Fitting a nanobody to a helical face of prephenate dehydrogenase

A binder to this site on prephenate dehydrogenase from Oceanospirillales faces a mixed chemical problem. Helices present leucines, an isoleucine, a proline and a tyrosine alongside charged side chains. The binder has to cover the nonpolar surface closely while leaving the polar groups with partners or access to water.

Target sequence: MSSTLNIPEIQAKLTLSLKDIYPLALNADEQLEVLQKEEKGKFSAIFQPDSGFSASANRFLPYLIELNDEIQSLPIMEQENQKVKIQGILKKIKMMHEVLAKFHSIKDETLH

Starting nanobody: EVQLVESGGGLVQPGGSLTLSCAASGFTSRDSRMAWYRQAPGKKRELVAGILLDFFIDYMDSVKGRFTISRDNAKNSVYLQMNSLRAEDTAVYYCAALAFRRYQARNYWGQGTLVTVSS

Predicted starting complex, target first:
């Protein structure tokens, strides 16, 4: 017996991934706020237009909002398009993790 | 133009409960991180709880299990349910919003509401 995509289960797993990202993104955005005040300048967007993100922001949390909106849209998409969208969401989640890991590792380099 | 107005503060005995409300106007709070901060006399302002959308929620450790943050997007409002109050919870509580514009974040603050926990 073959299975089809279980969209509610996939949404739940993707949302858990975003919940893991949230505290990292929140902490990074707090640090960016301090840095922006100290440098008194504009920050570039975290992700460039060719990243696949539609948001353009100098903080991480708006990208998390975009990812959540994409996850919530999955049930109303045609089934053929759902797999491609899920793959895109996973790539963006990976990008968020990688950038946040680099951001925080610079902070910790003096300890290692 | 942007306003955050807190209400619900007051005097309460230890172990009691209060609900703080924050009414937002001049922006749509759904796309903002909303938070409650508090400041006791002689102390630095500290983050108590934050919410982004309906389910990215964070609490300071000392209030976990006692305080609950929530929002009502139809009323453009944020709430803090405070249970099992202790003397150390005495502070001015501030509603704050971190609103995201196209390229920049903006912070907004309310005027604060006093919570006093005393017998």
């Amino acid at each position: 017996m073959s299975s089809t995509l279980n969209i509610p289960e996939i949404q739940a797993k993707l949302t858990l991934s975003l919940k893991d990202i949230y505290p990292l993104a929140l902490n990074a955005d707090e640090q960016l706020e301090v840095l922006q005040k100290e440098e008194k300048g504009k920050f570039s967007a975290i992700f460039q237009p060719d990243s696949g993100f539609s948001a353009s922001a100098n903080r991480f949390l708006p990208y998390l909002i975009e990812l959540n909106d994409e996850i919530q849209s999955l049930p109303i998409m045609e089934q053929e398009n759902q797999k491609v969208k899920i793959q895109g969401i996973l790539k963006k989640i990976k990008m968020m993790h990688e950038v946040l890991a680099k951001f925080h590792s610079i902070k910790d380099e003096t300890l290692h | 133009e942007v306003q955050l107005v807190e209400s619900g503060g007051g005097l309460v005995q230890p172990g009691g409960s209060l609900t703080l409300s924050c009414a937002a106007s001049g922006f749509t709070s759904r796309d903002s991180r909303m938070a409650w901060y508090r400041q006791a006399p002689g102390k630095k302002r500290e983050l108590v709880a934050g919410i982004l959308l309906d389910f990215f929620i964070d609490y300071m450790d000392s209030v976990k299990g006692r305080f609950t943050i929530s929002r009502d997007n139809a009323k453009n409002s944020v709430y803090l349910q405070m249970n099992s109050l202790r003397a150390e919870d005495t502070a001015v509580y501030y509603c704050a919003a971190l609103a995201f514009r196209r390229y920049q974040a903006r912070n907004y603050w309310g005027q604060g509401t006093l919570v006093t926990v005393s017998s």

All structures and binding outcomes here are predictions, with no experimental measurements behind them. Residues are numbered sequentially along each chain, not by an antibody scheme. Substitutions always refer to the nanobody, whose binding loops are CDR1, CDR2 and CDR3. Each step modifies the incumbent, the best design so far, and is compared with it.

1. F56V+F100W+A105E alters two loops. In CDR2, Phe56 lies against target Leu18, Lys19, Tyr22 and Leu64. In CDR3, Phe100 covers target Arg59, Leu61 and Pro62, and Ala105 meets the same arginine. The variant ranks far lower and is dropped. It has no reliable modelled placement, and the loss cannot be assigned to any one substitution.

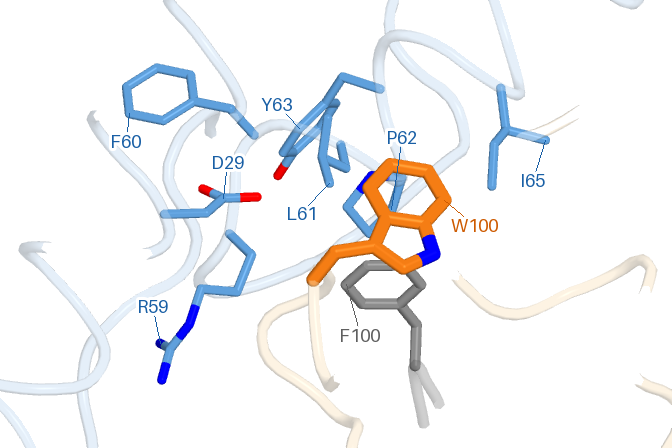
F100W overlaid on the incumbent's pose near target Arg59, Leu61 and Pro62, with the old side chain gray, the new one orange and target residues blue. Each close-up shows one of several predicted models, with close polar atoms joined by dashes; the text counts only contacts that most of the models share.

2. D31G+F100P replaces CDR1 Asp31, which grazes target Ile65, and the Phe100 ring over target Arg59, Leu61 and Pro62. The pair ranks far worse, so the incumbent stays. The binding geometry is uncertain, but proline removes aromatic surface, and both new residues could change loop shape.

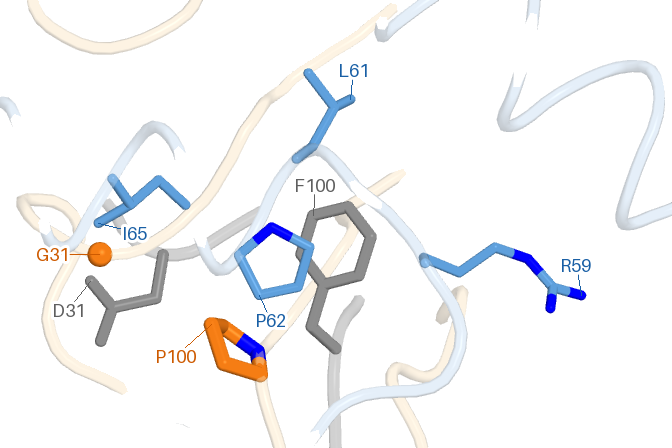
F100P and D31G with target Arg59, Leu61, Pro62 and Ile65.

3. D31T+G50Y+L52Y includes CDR2 Leu52, which nestles among target Tyr22, Leu61 and Ile65. Binder Asp31 and Gly50 only brush target Ile65 and Tyr22, respectively. The combination is predicted to destabilize the complex greatly and is discarded. No dependable contacts emerge, though two added rings may well crowd this area.

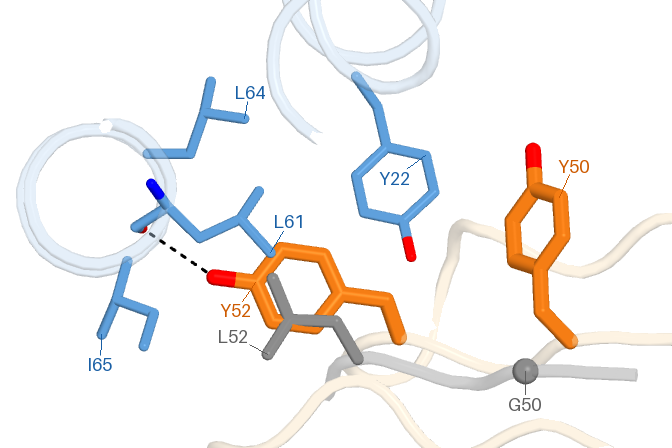
L52Y and G50Y beside target Tyr22, Leu61, Leu64 and Ile65.

4. L52I exchanges the leucine against target Tyr22, Leu61 and Ile65 for its isomer. It ranks far lower, and leucine stays. The variant cannot be placed reliably. Since size and hydrophobicity hardly change, shape is the likely cause: isoleucine branches closer to the backbone.

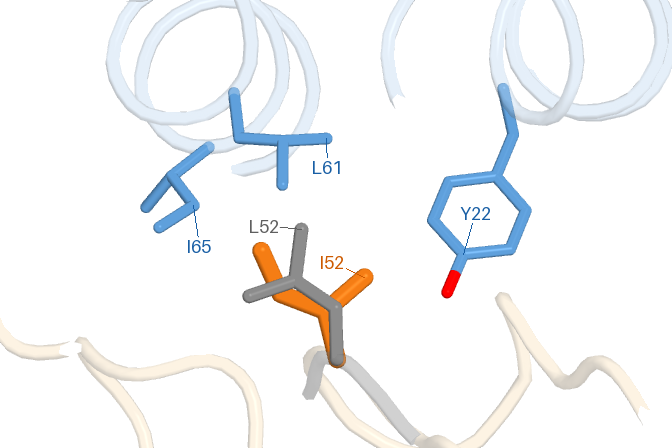
L52I with target Tyr22, Leu61 and Ile65.

5. L52D+I57V+F100R puts charges at Leu52 and Phe100, which both contact target Leu61, and trims Ile57, which skims target Tyr22. The result ranks worse and is set aside. Its arrangement is unresolved. Charges on nonpolar surface are plausibly costly, although that does not explain why the loss is milder than with L52I.

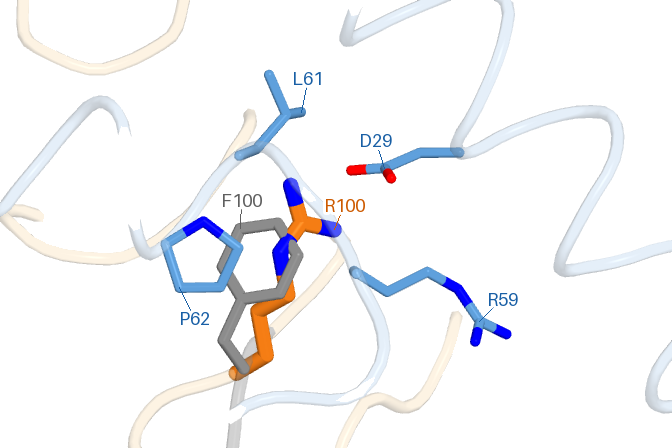
F100R overlaid on the incumbent's pose near target Asp29, Arg59, Leu61 and Pro62.

6. L52W places a large indole where leucine meets target Tyr22, Leu61 and Ile65. Strong destabilization is predicted, and the incumbent holds. There is no trustworthy structure to inspect, but together with L52I this suggests a space suited to leucine's particular outline.

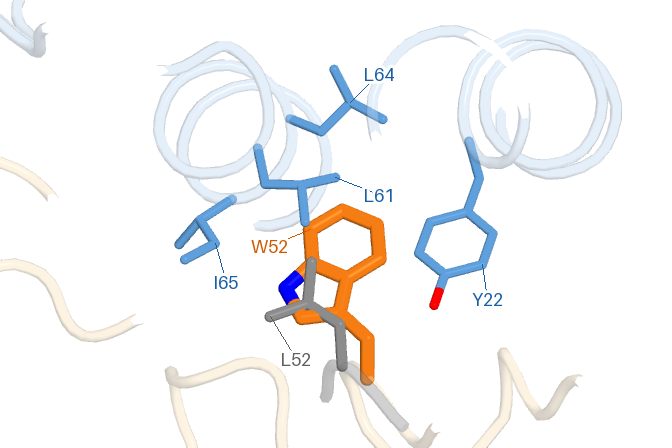
L52W among target Tyr22, Leu61, Leu64 and Ile65.

7. I51M+L52S changes Ile51, in marginal contact with target Tyr22, and shortens Leu52, which also reaches target Leu61 and Ile65. This variant ranks far worse and is not kept. Its contacts are uncertain. Serine probably leaves nonpolar surface uncovered, though methionine may contribute to the loss.

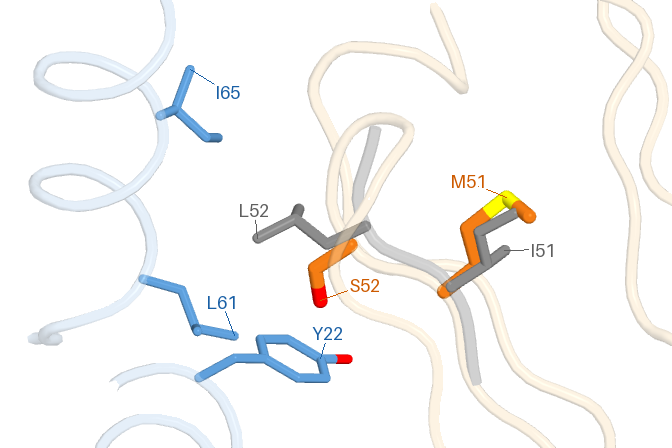
L52S and I51M overlaid on the incumbent's pose, with target Tyr22, Leu61 and Ile65.

8. R33Y+R102G removes two arginines. CDR1 Arg33 hydrogen-bonds to target Tyr22 and leans on target Leu26, while CDR3 Arg102 grazes target Ser56 and Ala57. The pair ranks far below the incumbent and is dropped. With no clear binding mode, a lost hydrogen bond and a looser CDR3 are only possible explanations.

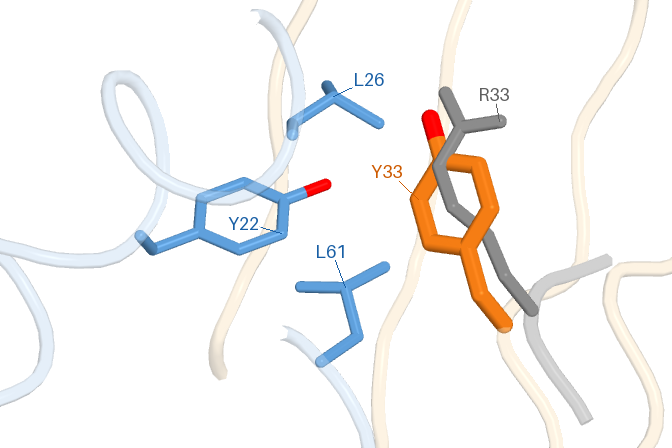
R33Y near target Tyr22, Leu26 and Leu61.

9. F56L substitutes a smaller aliphatic side chain for the ring against target Leu18, Lys19, Tyr22 and Leu64. It ranks far higher and becomes the incumbent. Leu56 contacts target Lys19 and Tyr22, and its neighbours gain partners: binder Leu52 reaches target Leu64, binder Leu53 meets target Ile65, and binder Phe55 meets target Leu18. Less bulk here probably lets the whole CDR2 loop settle against the helices.

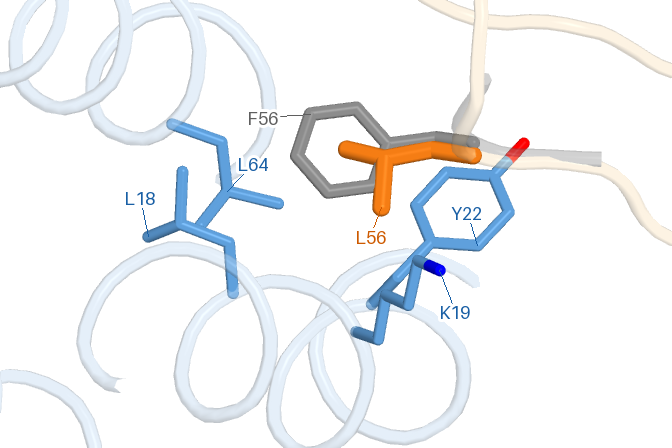
F56L with target Leu18, Lys19, Tyr22 and Leu64.

10. D58N neutralizes CDR2 Asp58, which hydrogen-bonds to target Tyr22 and rests against that residue and target Leu26. The amide ranks lower, so aspartate stays. Asn58 keeps the same contacts, which therefore do not explain the result. A carboxylate may simply be the better acceptor for the tyrosine hydroxyl.

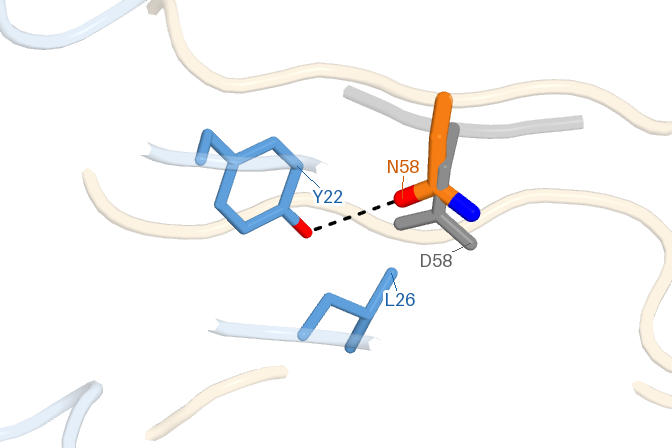
D58N beside target Tyr22 and Leu26.

11. R30F+I57E+N107S affects all three loops. Arg30 forms a salt bridge with target Asp69, Ile57 skims target Tyr22, and Asn107 hydrogen-bonds to target Glu33. The ranking is essentially unchanged, and the incumbent remains. Phe30 and Ser107 find no lasting partners, while Glu57 stays marginal. The two lost polar links may be worth little, unless the substitutions offset one another.

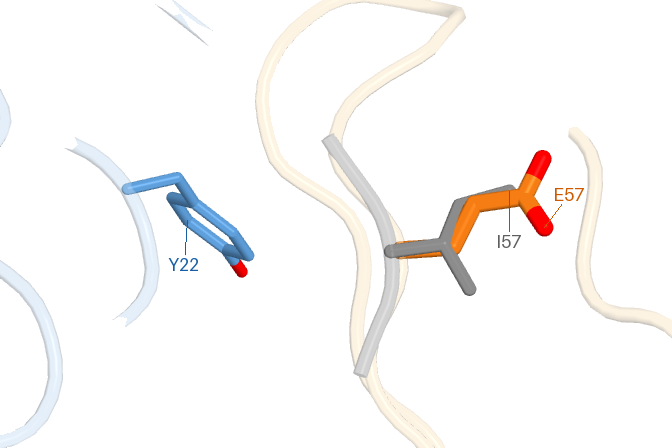
I57E next to target Tyr22.

12. Y103H+Q104N changes CDR3, where Tyr103 lies against target Ser56 and Gln104 brushes target Asn58. The pair is predicted to stabilize the complex and is carried forward. His103 contacts target Ala45 and Ala57 and hydrogen-bonds to the backbone of target Ser56, whereas Asn104 has no persistent contact. A smaller, polar ring may suit this target loop, but neither substitution is tested alone.

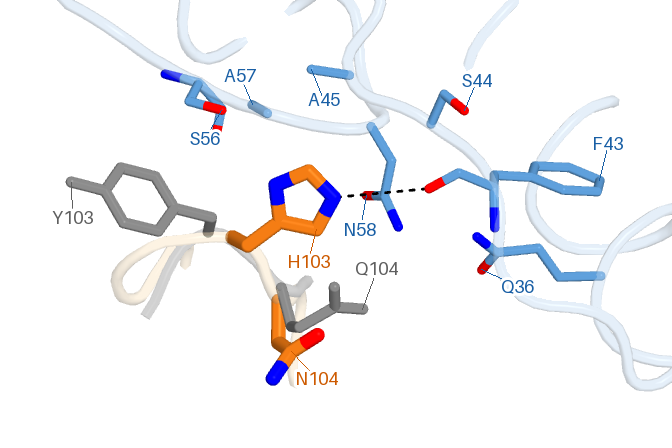
Y103H and Q104N near target Ala45, Ser56, Ala57 and Asn58.

13. S29L+A99L+N107R replaces Ser29 and Ala99, neither in regular contact with the target, and Asn107, the hydrogen-bond partner of target Glu33. The variant ranks better, and all three are kept. Arg107 forms a salt bridge with that glutamate, while the leucines make no lasting target contact. Charge pairing is a plausible contributor, though the leucines could act through loop shape.

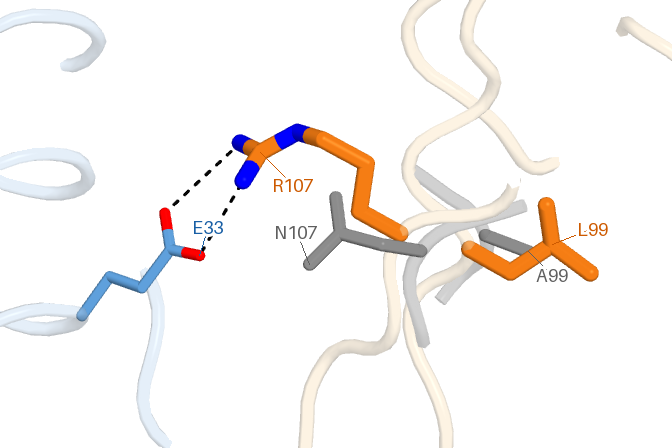
N107R and A99L with target Glu33.

14. R33L+L56F+D58N changes three residues around target Tyr22. Arg33 and Asp58 hydrogen-bond to it and touch target Leu26, with the arginine also reaching target Leu61. In this incumbent, Leu56 contacts target Leu18, Lys19, Tyr22 and Leu64. The combination ranks far worse and is discarded. Leu33 offers only nonpolar contact, Phe56 and Asn58 keep their predecessors' partners, and binder Phe55 loses target Leu18. The result agrees with steps 9 and 10, and the missing hydrogen bond may add to the cost.

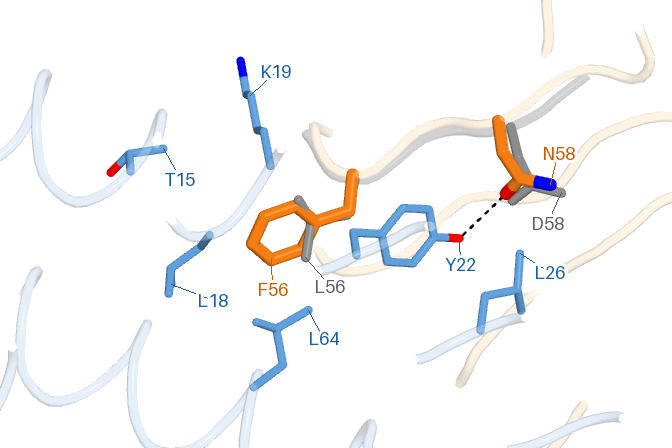
L56F and D58N among target Leu18, Lys19, Tyr22, Leu26 and Leu64.

15. R33S+L56F shortens the arginine spanning target Tyr22, Leu26 and Leu61, and enlarges the leucine against target Leu18, Lys19, Tyr22 and Leu64. It ranks far lower, leaving the incumbent in place. Ser33 hardly reaches the target, binder Asp58 loses its hydrogen bond and its contact with target Leu26, and binder Phe55 again loses target Leu18. New contacts from binder Phe56, Tyr37 and Leu47 to target Asn68, Glu30 and Leu26, respectively, apparently cannot compensate.

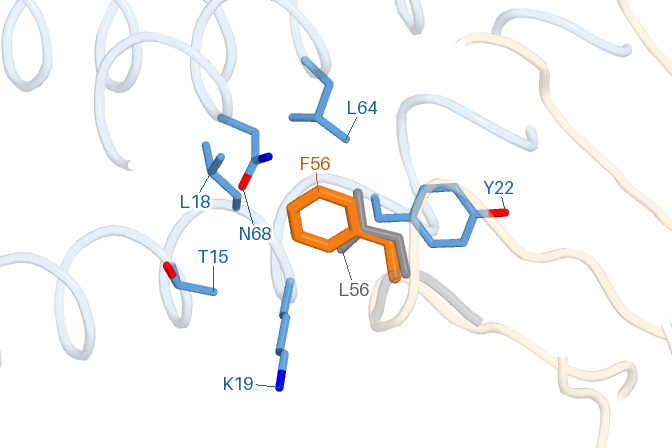
L56F with target Leu18, Lys19, Tyr22, Leu64 and Asn68.

16. R30S+L56S replaces the arginine paired with target Asp69 and the leucine against target Leu18, Lys19, Tyr22 and Leu64. The pair is predicted to destabilize the complex greatly and is dropped. The nanobody shifts: Ser30 only grazes target Ile65, Ser56 retains just target Tyr22, and binder Arg33 and Leu53 lose target Leu61 and Ile65, respectively. Since step 11 tolerates losing the salt bridge, too little nonpolar bulk at position 56 is the likelier cause, though it is not isolated.

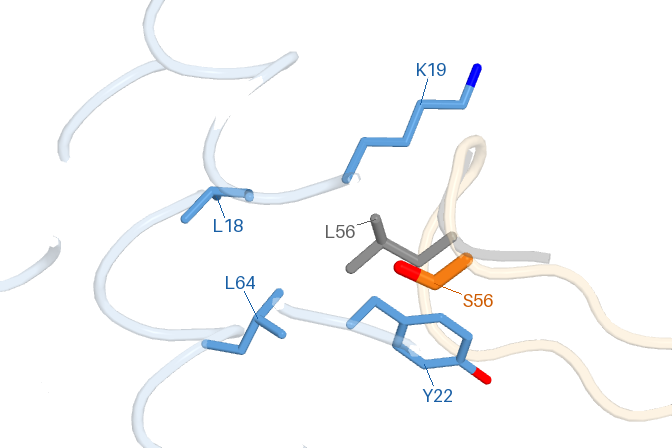
L56S beside target Leu18, Lys19, Tyr22 and Leu64.

The best design comes from step 13. It carries S29L+F56L+A99L+Y103H+Q104N+N107R, ranks far higher than the start and has a confidently predicted interface.

Final nanobody: EVQLVESGGGLVQPGGSLTLSCAASGFTLRDSRMAWYRQAPGKKRELVAGILLDFLIDYMDSVKGRFTISRDNAKNSVYLQMNSLRAEDTAVYYCAALLFRRHNARRYWGQGTLVTVSS

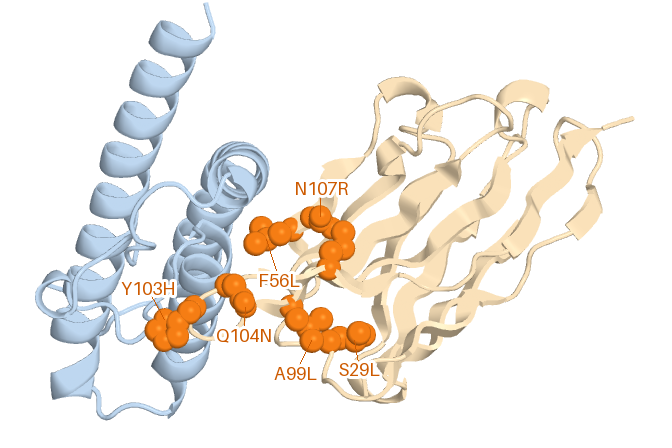
The final complex, with the target pale blue, the binder pale orange and side chains that differ from the start as orange spheres.

For this target, the predictions favor a closely fitted nonpolar CDR2. Binder Leu52, Leu53, Phe55 and Leu56 cover the helical face, while Phe100 extends that coverage to target Arg59, Leu61 and Pro62. Leucine is the preferred side chain among those tried at both 52 and 56. Around this core, the favored design offers Arg33 and Asp58 to target Tyr22, Arg107 to target Glu33, and His103 to the target loop, where the final model shows a backbone hydrogen bond with target Asn58. The salt bridge from binder Arg30 appears more negotiable.

The predictions argue against isoleucine or large rings at binder position 52, phenylalanine or probably a very small residue at 56, and asparagine at 58. Arg33 and Phe100 also seem worth preserving, although their replacements appear only alongside other substitutions.